# Redesigning a minibinder interface against a DUF559 domain-containing protein

The starting design is a helical, 71-residue minibinder directed at a DUF559 domain-containing protein from Candidatus Andersenbacteria.

Target sequence: MPYVYTRKDIQEIRSTLRKRMTVPELVFWTAVRDRKLKGYKFRRQYSVGRYVVDFYCSQARLGIEIDGESHFVDDQKEYDNVRGEYISALGIKVLRYTNEEIMKNLNGVLQDIGTHLP

Starting design: MSKEEAEEFRKFANDFYERRLKLSAKEIEEAIKRLEKAMKLMEEKGFDEADYIIALALYLYALDRLERLRQ

Predicted starting complex, target first:
């Protein structure tokens, strides 16, 4: 039988949305929290030096970022390059998915992430 | 849910999320009704958990949005 979310679960989701986690981020988090993706633990808002990654799995050294519409102006490109090189130098791979990919193809996103989890 | 029903839901869900800040209170009310119907259909016919999470998150977002728009 399908699982239905409890009243407590619903109130937690409402609280999370009000703390400015986006709907796509909440959808992704709900799908991976509590080791639901192949038994791996993901953490939210993980600090890597001075940078923060949206979601992180330490067992696989894998970061996940969920981006809205692209806003790649030139100054943002330089910041993103420096950040990416720093994180990569620590042996952390970062996968990026769009809001649309989460909302329209969550299972495909999870499957793709799964190919990076040993 | 059939594959066709799931695809229609996902398109609706993405379109609603993309336009969420531009929708009138009436349009949001219509979306809430559609989300309730989708979740009920999922519960009756079986569902992919991913689609149910999306429907539930959007439903709760829409209720909160409507509350803010009403006054």
């Amino acid at each position: 039988m399908p699982y239905v979310y409890t009243r407590k679960d619903i109130q937690e989701i409402r609280s999370t949305l009000r703390k400015r986690m986006t709907v796509p981020e909440l959808v992704f988090w709900t799908a991976v929290r509590d080791r639901k993706l192949k038994g791996y633990k993901f953490r939210r808002q993980y600090s890597v030096g001075r940078y923060v990654v949206d979601f992180y799995c330490s067992q696989a050294r894998l970061g996940i970022e969920i981006d809205g519409e692209s806003h790649f102006v030139d100054d943002q490109k330089e910041y993103d390059n420096v950040r990416g090189e720093y994180i990569s130098a620590l042996g952390i791979k970062v996968l990026r998915y769009t809001n649309e990919e989460i909302m329209k193809n969550l299972n495909g996103v999870l499957q793709d992430i799964g190919t990076h989890l040993p | 849910m059939s594959k066709e029903e799931a695809e229609e839901f996902r398109k609706f869900a993405n379109d609603f999320y993309e336009r969420r800040l531009k929708l009138s209170a009436k349009e949001i009310e219509e979306a809430i009704k559609r989300l309730e119907k989708a979740m009920k259909l999922m519960e009756e016919k079986g569902f992919d958990e991913a689609d149910y999470i999306i429907a539930l998150a959007l439903y709760l977002y829409a209720l909160d949005r409507l509350e803010r728009l009403r006054q």

The binder's third helix lies along a largely nonpolar surface that includes target I13, V23 and V27, with salt bridges to target K36 and R18 at opposite ends. Its first helix covers target P24, M103 and K104.

All structures here are computed, and each outcome is inferred from a predicted interface rather than measured. Every trial modifies the best design so far, called the parent sequence.

## Trial 1

The binder mutations are N to Y at position 14, Y to T at 17 and I to L at 53. N14 touches target E100 and K104; Y17, target V23, P24, N99 and M103; and I53, target Y5, V27 and T30. The changes may leave predicted potency about equal, and the parent sequence stays. Y14 picks up target N99 and M103 as T17 loses them, suggesting compensation, while L53 keeps the same partners.

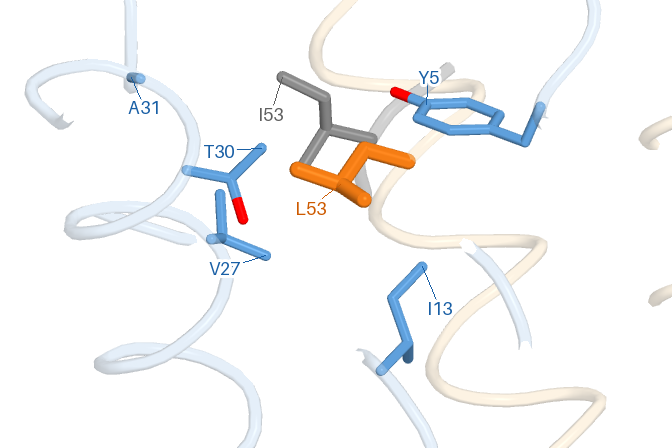
I to L at position 53 (old side chain gray, new orange), with target Y5, V27 and T30 in blue. These views use one predicted model apiece and draw its polar contacts as dashes; only those that persist from model to model count as bonds in the text.

## Trial 2

This trial changes E to V at position 49, L to Q at 60 and Y to E at 61. E49 pairs with target K36, L60 contacts target I10, I13 and R14, and Y61 meets target V23. The predicted interaction is greatly weakened. No reliable placement emerges, plausibly because a salt bridge disappears and polar groups face a nonpolar surface.

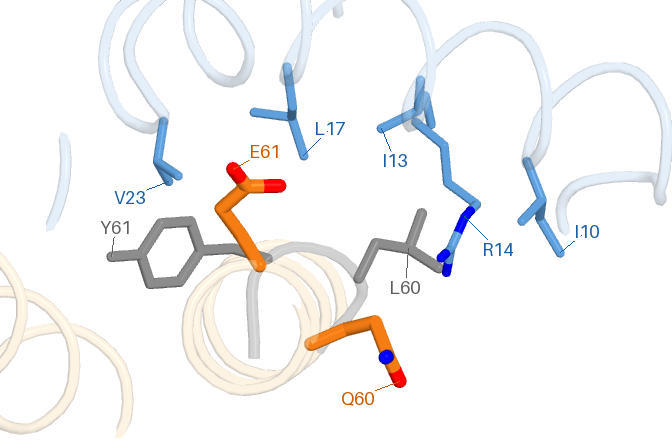
L to Q at position 60 and Y to E at 61, overlaid on the parent pose near target I13 and V23.

## Trial 3

Next come E to Q at position 18, E to M at 49 and A to E at 57. E18 has no stable partner, E49 pairs with target K36, and A57 grazes target L17, V23, L26 and V27. For predicted binding, the set is highly detrimental. The binder's position becomes uncertain; burying a carboxylate at 57 and losing the salt bridge could both contribute.

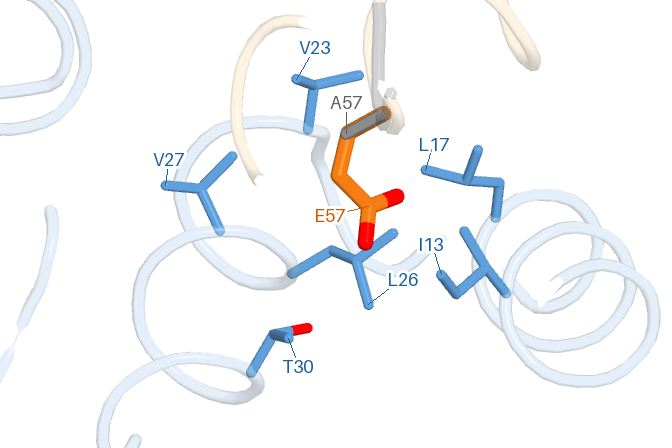
A to E at position 57, overlaid on the parent pose near target L26 and V27.

## Trial 4

The mutations are A to D at position 13, I to F at 53 and A to M at 57. A13 brushes target M103, while I53 and A57 neighbor target V27. Predictions suggest a far less potent binder. It finds no dependable arrangement, perhaps because charge meets a nonpolar patch or the enlarged side chains fit poorly together.

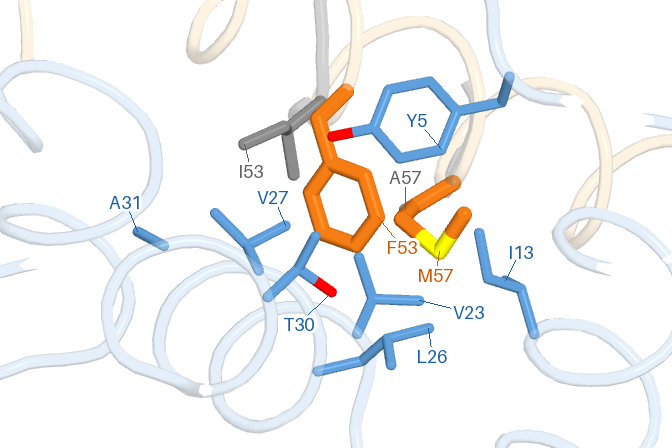
I to F at position 53 and A to M at 57, overlaid on the parent pose near target V27 and T30.

## Trial 5

N to R at position 14 accompanies I to F at 54. N14 contacts target E100 and K104, and I54 contacts target V27 and M103. In this variant, the modelled interaction is much weaker. The complex is poorly defined, but arginine might repel target K104, and phenylalanine might crowd the interface.

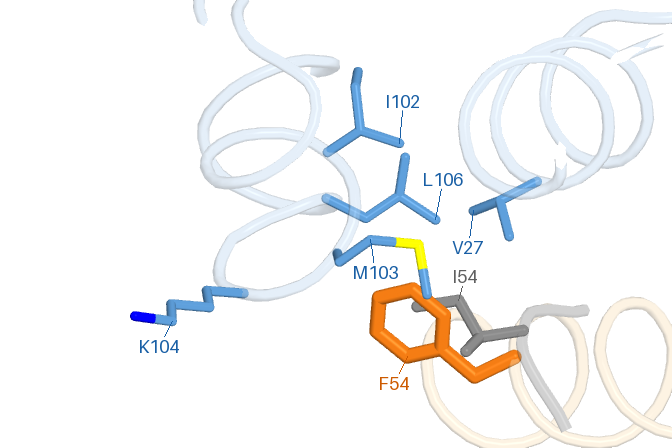
I to F at position 54, beside target V27, M103 and L106.

## Trial 6

Y to M at position 17 and L to I at 58 replace residues that both touch target V23 and M103. For computed binding, the pair is strongly detrimental. No trustworthy pose remains, possibly because two supports for one patch change together.

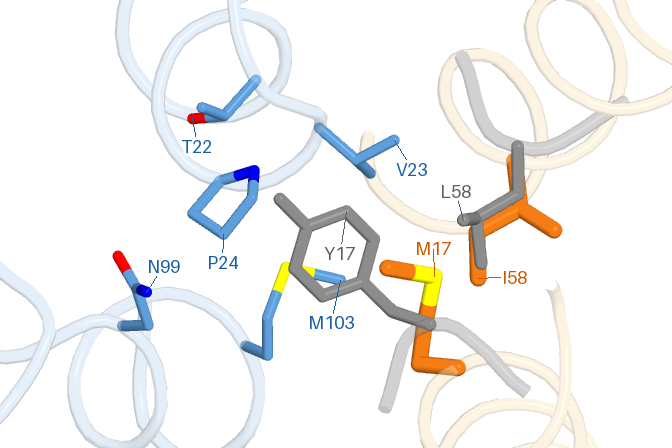
Y to M at position 17 and L to I at 58, near target V23 and M103.

## Trial 7

L to I at position 58 now joins L to M at 60. L58 rests against target V23 and M103, and L60 against target I10, I13 and R14. The binder is predicted to be less potent than the parent sequence. M60 keeps those partners, but I58 loses target V23 and the first helix sheds contacts, which may reflect a poorer fit.

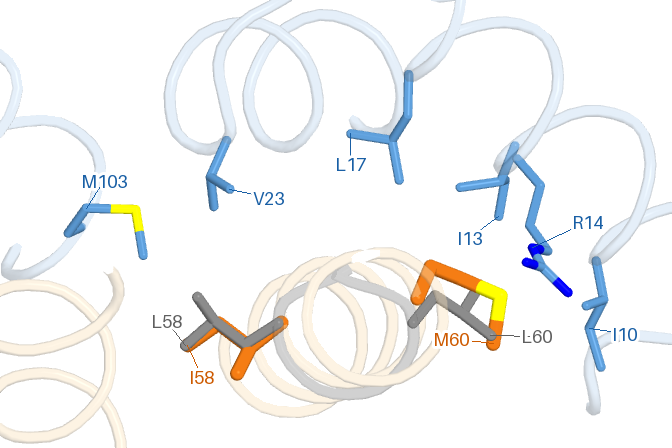
L to I at position 58 and L to M at 60, near target I13, V23 and M103.

## Trial 8

The mutations are E to G at position 43, L to Q at 58 and L to K at 63. L58 contacts target V23 and M103, whereas E43 only skims target P2 and V4, and L63 target R14. The predicted interaction is roughly preserved, and the parent sequence stands. Q58 retains target M103. The contacts lost in trial 7 vanish here too, so those losses alone cannot explain that result.

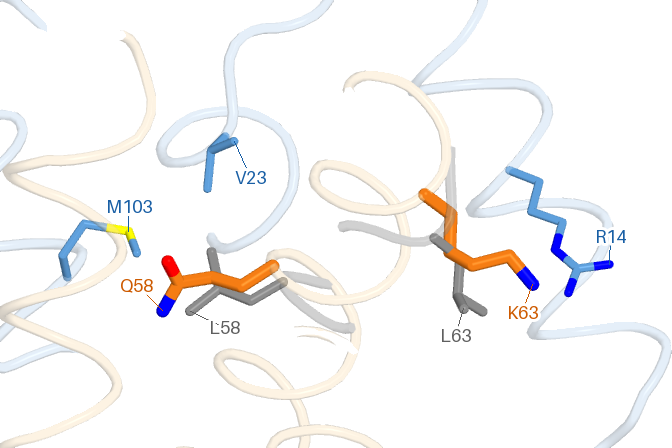
L to Q at position 58 and L to K at 63, with target R14, V23 and M103.

## Trial 9

This trial combines R to A at position 10, Y to K at 17 and A to Q at 57. R10 touches target K104, while Y17 and A57 border target V23. For modelled binding, the combination is severely detrimental. No clear docking results, plausibly because lysine and glutamine are costly to bury against nonpolar residues.

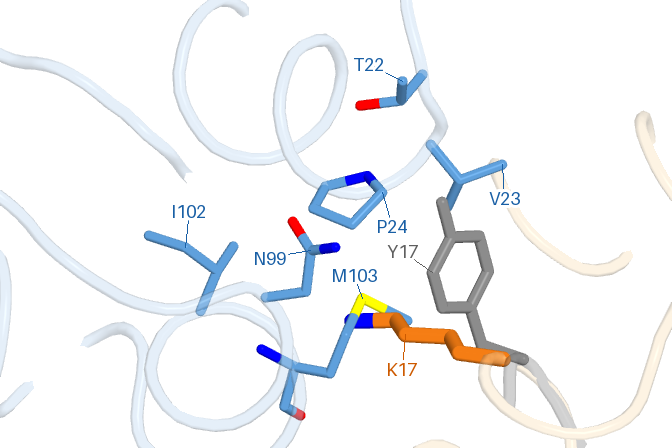
Y to K at position 17, overlaid on the parent pose near target V23, P24 and M103.

## Trial 10

The mutations are N to W at position 14, A to V at 57 and Y to F at 61. N14 meets target E100 and K104, A57 scarcely reaches target L26 and V27, and Y61 touches target V23. Together they may render the binder far more potent, according to the prediction, and this variant becomes the parent sequence.

W14 adds target N99 and M103, V57 settles against target L26 and V27, and F61 adds target L17. Fuller nonpolar packing is the likely reason, though no single mutation can be credited.

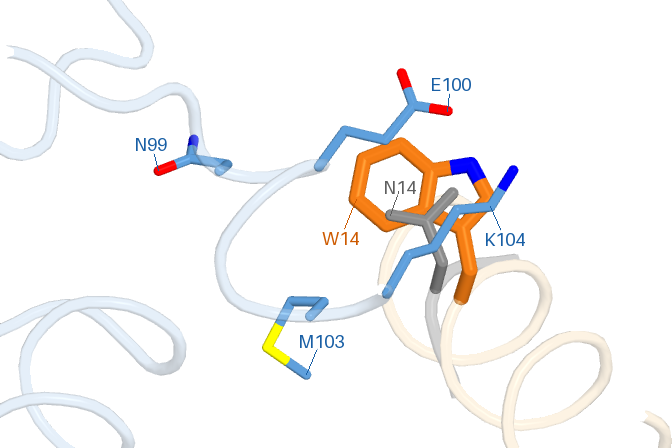
N to W at position 14, with target N99, E100, M103 and K104.

## Trial 11

Next are Y to E at position 17, E to N at 49 and I to M at 53. Y17 covers target V23, P24 and M103; E49 engages target Y3, Y5 and K36; and I53 contacts target V27, T30 and A31. The computed interaction is sharply weakened. The pose is unresolved, perhaps because charge enters a nonpolar patch while a salt bridge is removed.

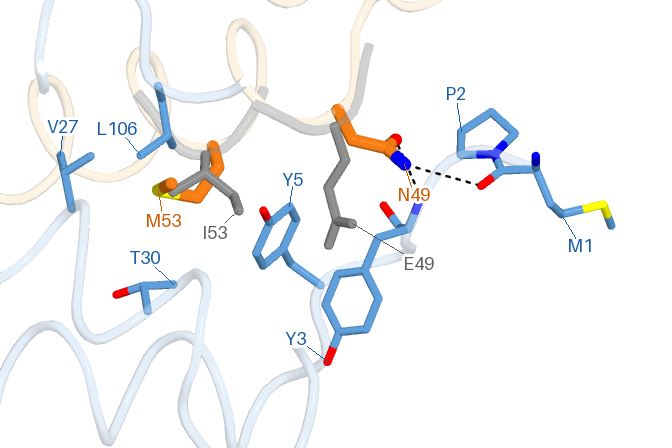
E to N at position 49 and I to M at 53, near target Y3, Y5 and V27.

## Trial 12

E to F at position 43 and F to W at loop position 47 replace residues lacking persistent target contacts. For predicted binding, they are detrimental. F43 lies against target Y3, and W47 forms a backbone hydrogen bond with it. These added contacts do not explain the decline.

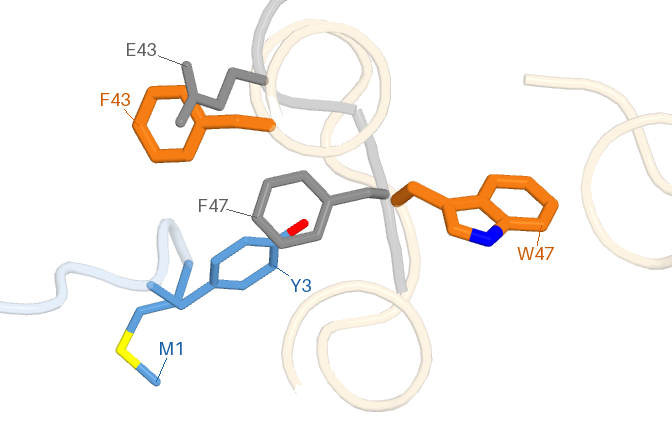
E to F at position 43 and F to W at 47, beside target M1 and Y3.

## Trial 13

The mutations are E to D at position 43, L to A at 56 and L to W at 63. E43 has no regular partner, L56 contacts target Y5 and I13, and L63 brushes target R14. The binder is expected to become less potent. A56 no longer reaches target I13 and E49 loses its partners, which probably loosens the third helix's hold.

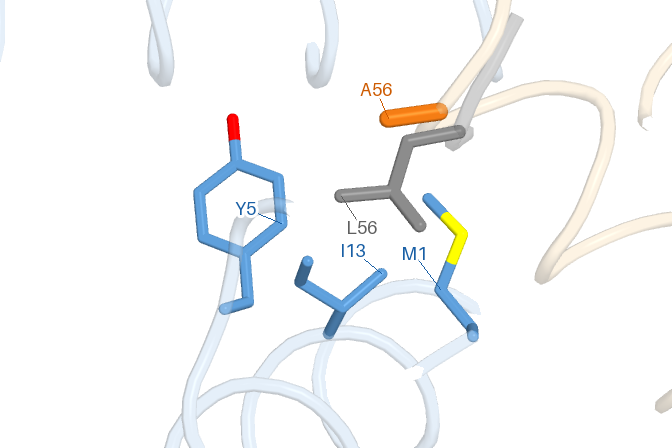
L to A at position 56, near target Y5 and I13.

## Trial 14

D to Y at position 48 accompanies V to W at 57. Loop residue D48 hydrogen-bonds to target N107, and V57 contacts target L26 and V27. In this variant, the modelled interaction is weakened. W57 keeps both partners and hydrogen-bonds to target T30, so a large residue can fit, but disengagement of Y48 and E49 may outweigh that gain.

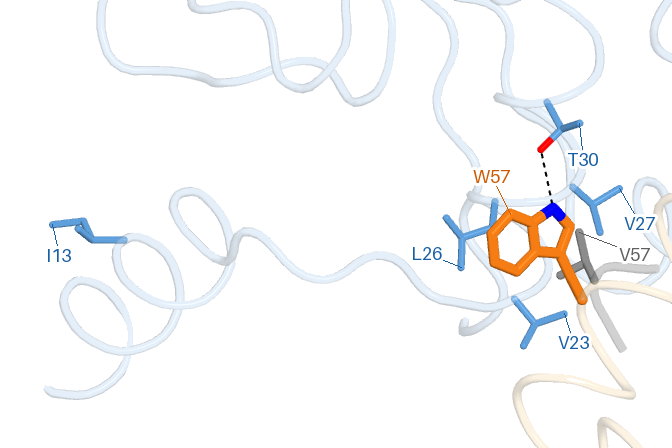
V to W at position 57, with target L26, V27 and T30.

## Trial 15

Y to S at position 17 and E to A at 49 shorten the side chains that contact target V23, P24 and M103 and target Y3, Y5 and K36, respectively. For computed binding, this is highly detrimental. S17 only grazes its patch and A49 has no lasting contact, suggesting that two anchors are lost.

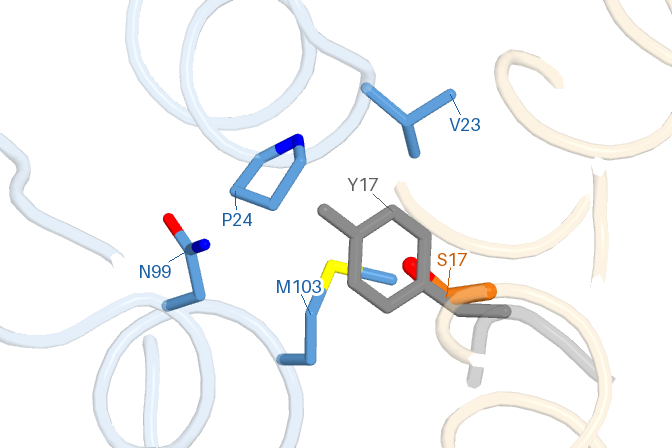
Y to S at position 17, near target V23, P24 and M103.

## Trial 16

W to Q at position 14 joins D to T at 48. W14 spans target N99, E100, M103 and K104, and D48 hydrogen-bonds to target N107. These mutations may lower predicted potency relative to the parent sequence. Q14 retains only target K104 and T48 loses the hydrogen bond, consistent with a role for the broad ring, although either change could matter.

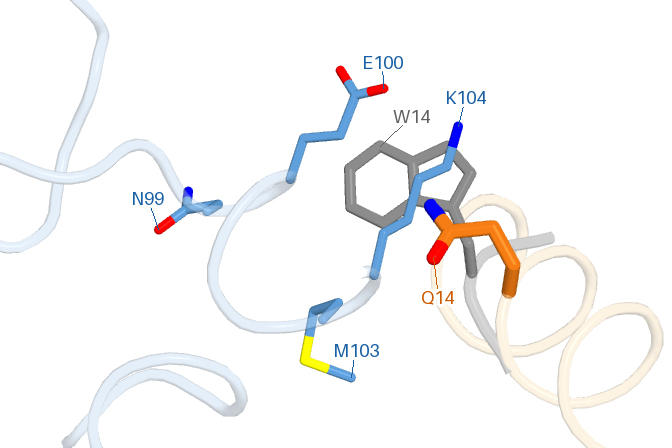
W to Q at position 14, near target M103 and K104.

## Trial 17

The mutations are Y to W at position 17 and E to P at 67. Y17 contacts target V23, P24 and M103, and E67 pairs with target R14. The predicted interaction is greatly weakened. W17 trades target M103 for T22, while proline removes the salt bridge and may distort the helix.

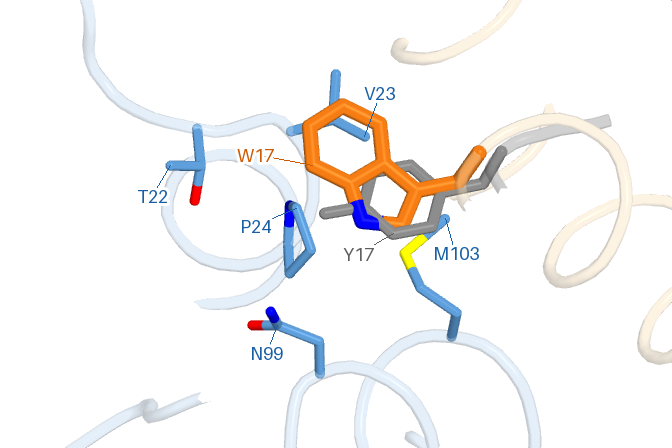
Y to W at position 17, with target T22, P24 and M103.

## Trial 18

K to E at position 11 accompanies I to V at 54. K11 has no consistent partner, and I54 touches target V27 and M103. For predicted binding, the pair is beneficial, and both are kept. E11 forms a salt bridge with target K104, and V54 and I53 meet target L106, although D48 loses its hydrogen bond. Charge complementarity, repacking or both may be responsible.

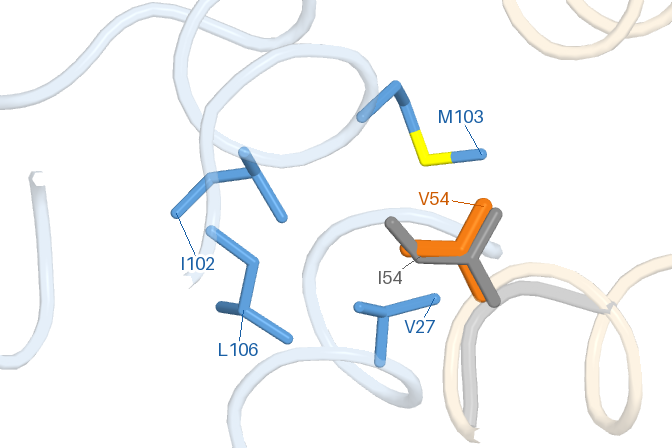
I to V at position 54, near target V27, M103 and L106.

## The final design

The best design combines the mutations of trials 10 and 18, and its predicted binding is far better than the starting design's.

Final sequence: MSKEEAEEFREFAWDFYERRLKLSAKEIEEAIKRLEKAMKLMEEKGFDEADYIVALVLYLFALDRLERLRQ

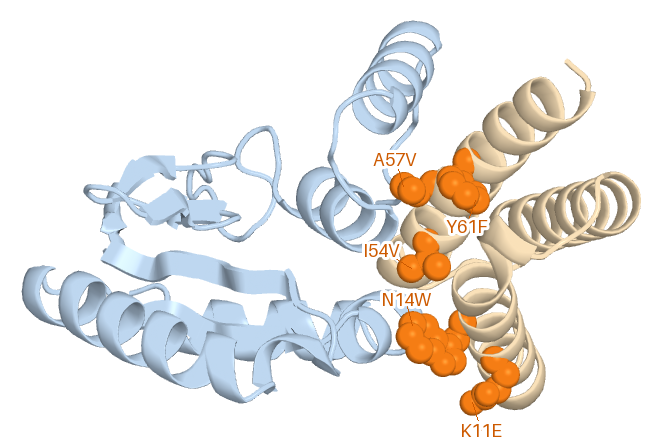
The final complex, with the target pale blue, the binder pale orange and side chains that differ from the start as orange spheres.

## What this target wants from a binder

The predictions favor a nonpolar third-helix face, with aliphatic residues at binder positions 53, 54, 56, 57 and 60 and phenylalanine at 61. On the first helix, they favor aromatic W14 and Y17 around target M103. Acidic binder residues border this core: E11, E49, D64 and E67 pair with target K104, K36, R18 and R14, respectively.

Because mutations come in groups, individual preferences remain tentative. The predictions disfavor combinations that put charge at binder positions 17, 57 or 61, replace D48 or E49, trim L56, or introduce proline into the third helix.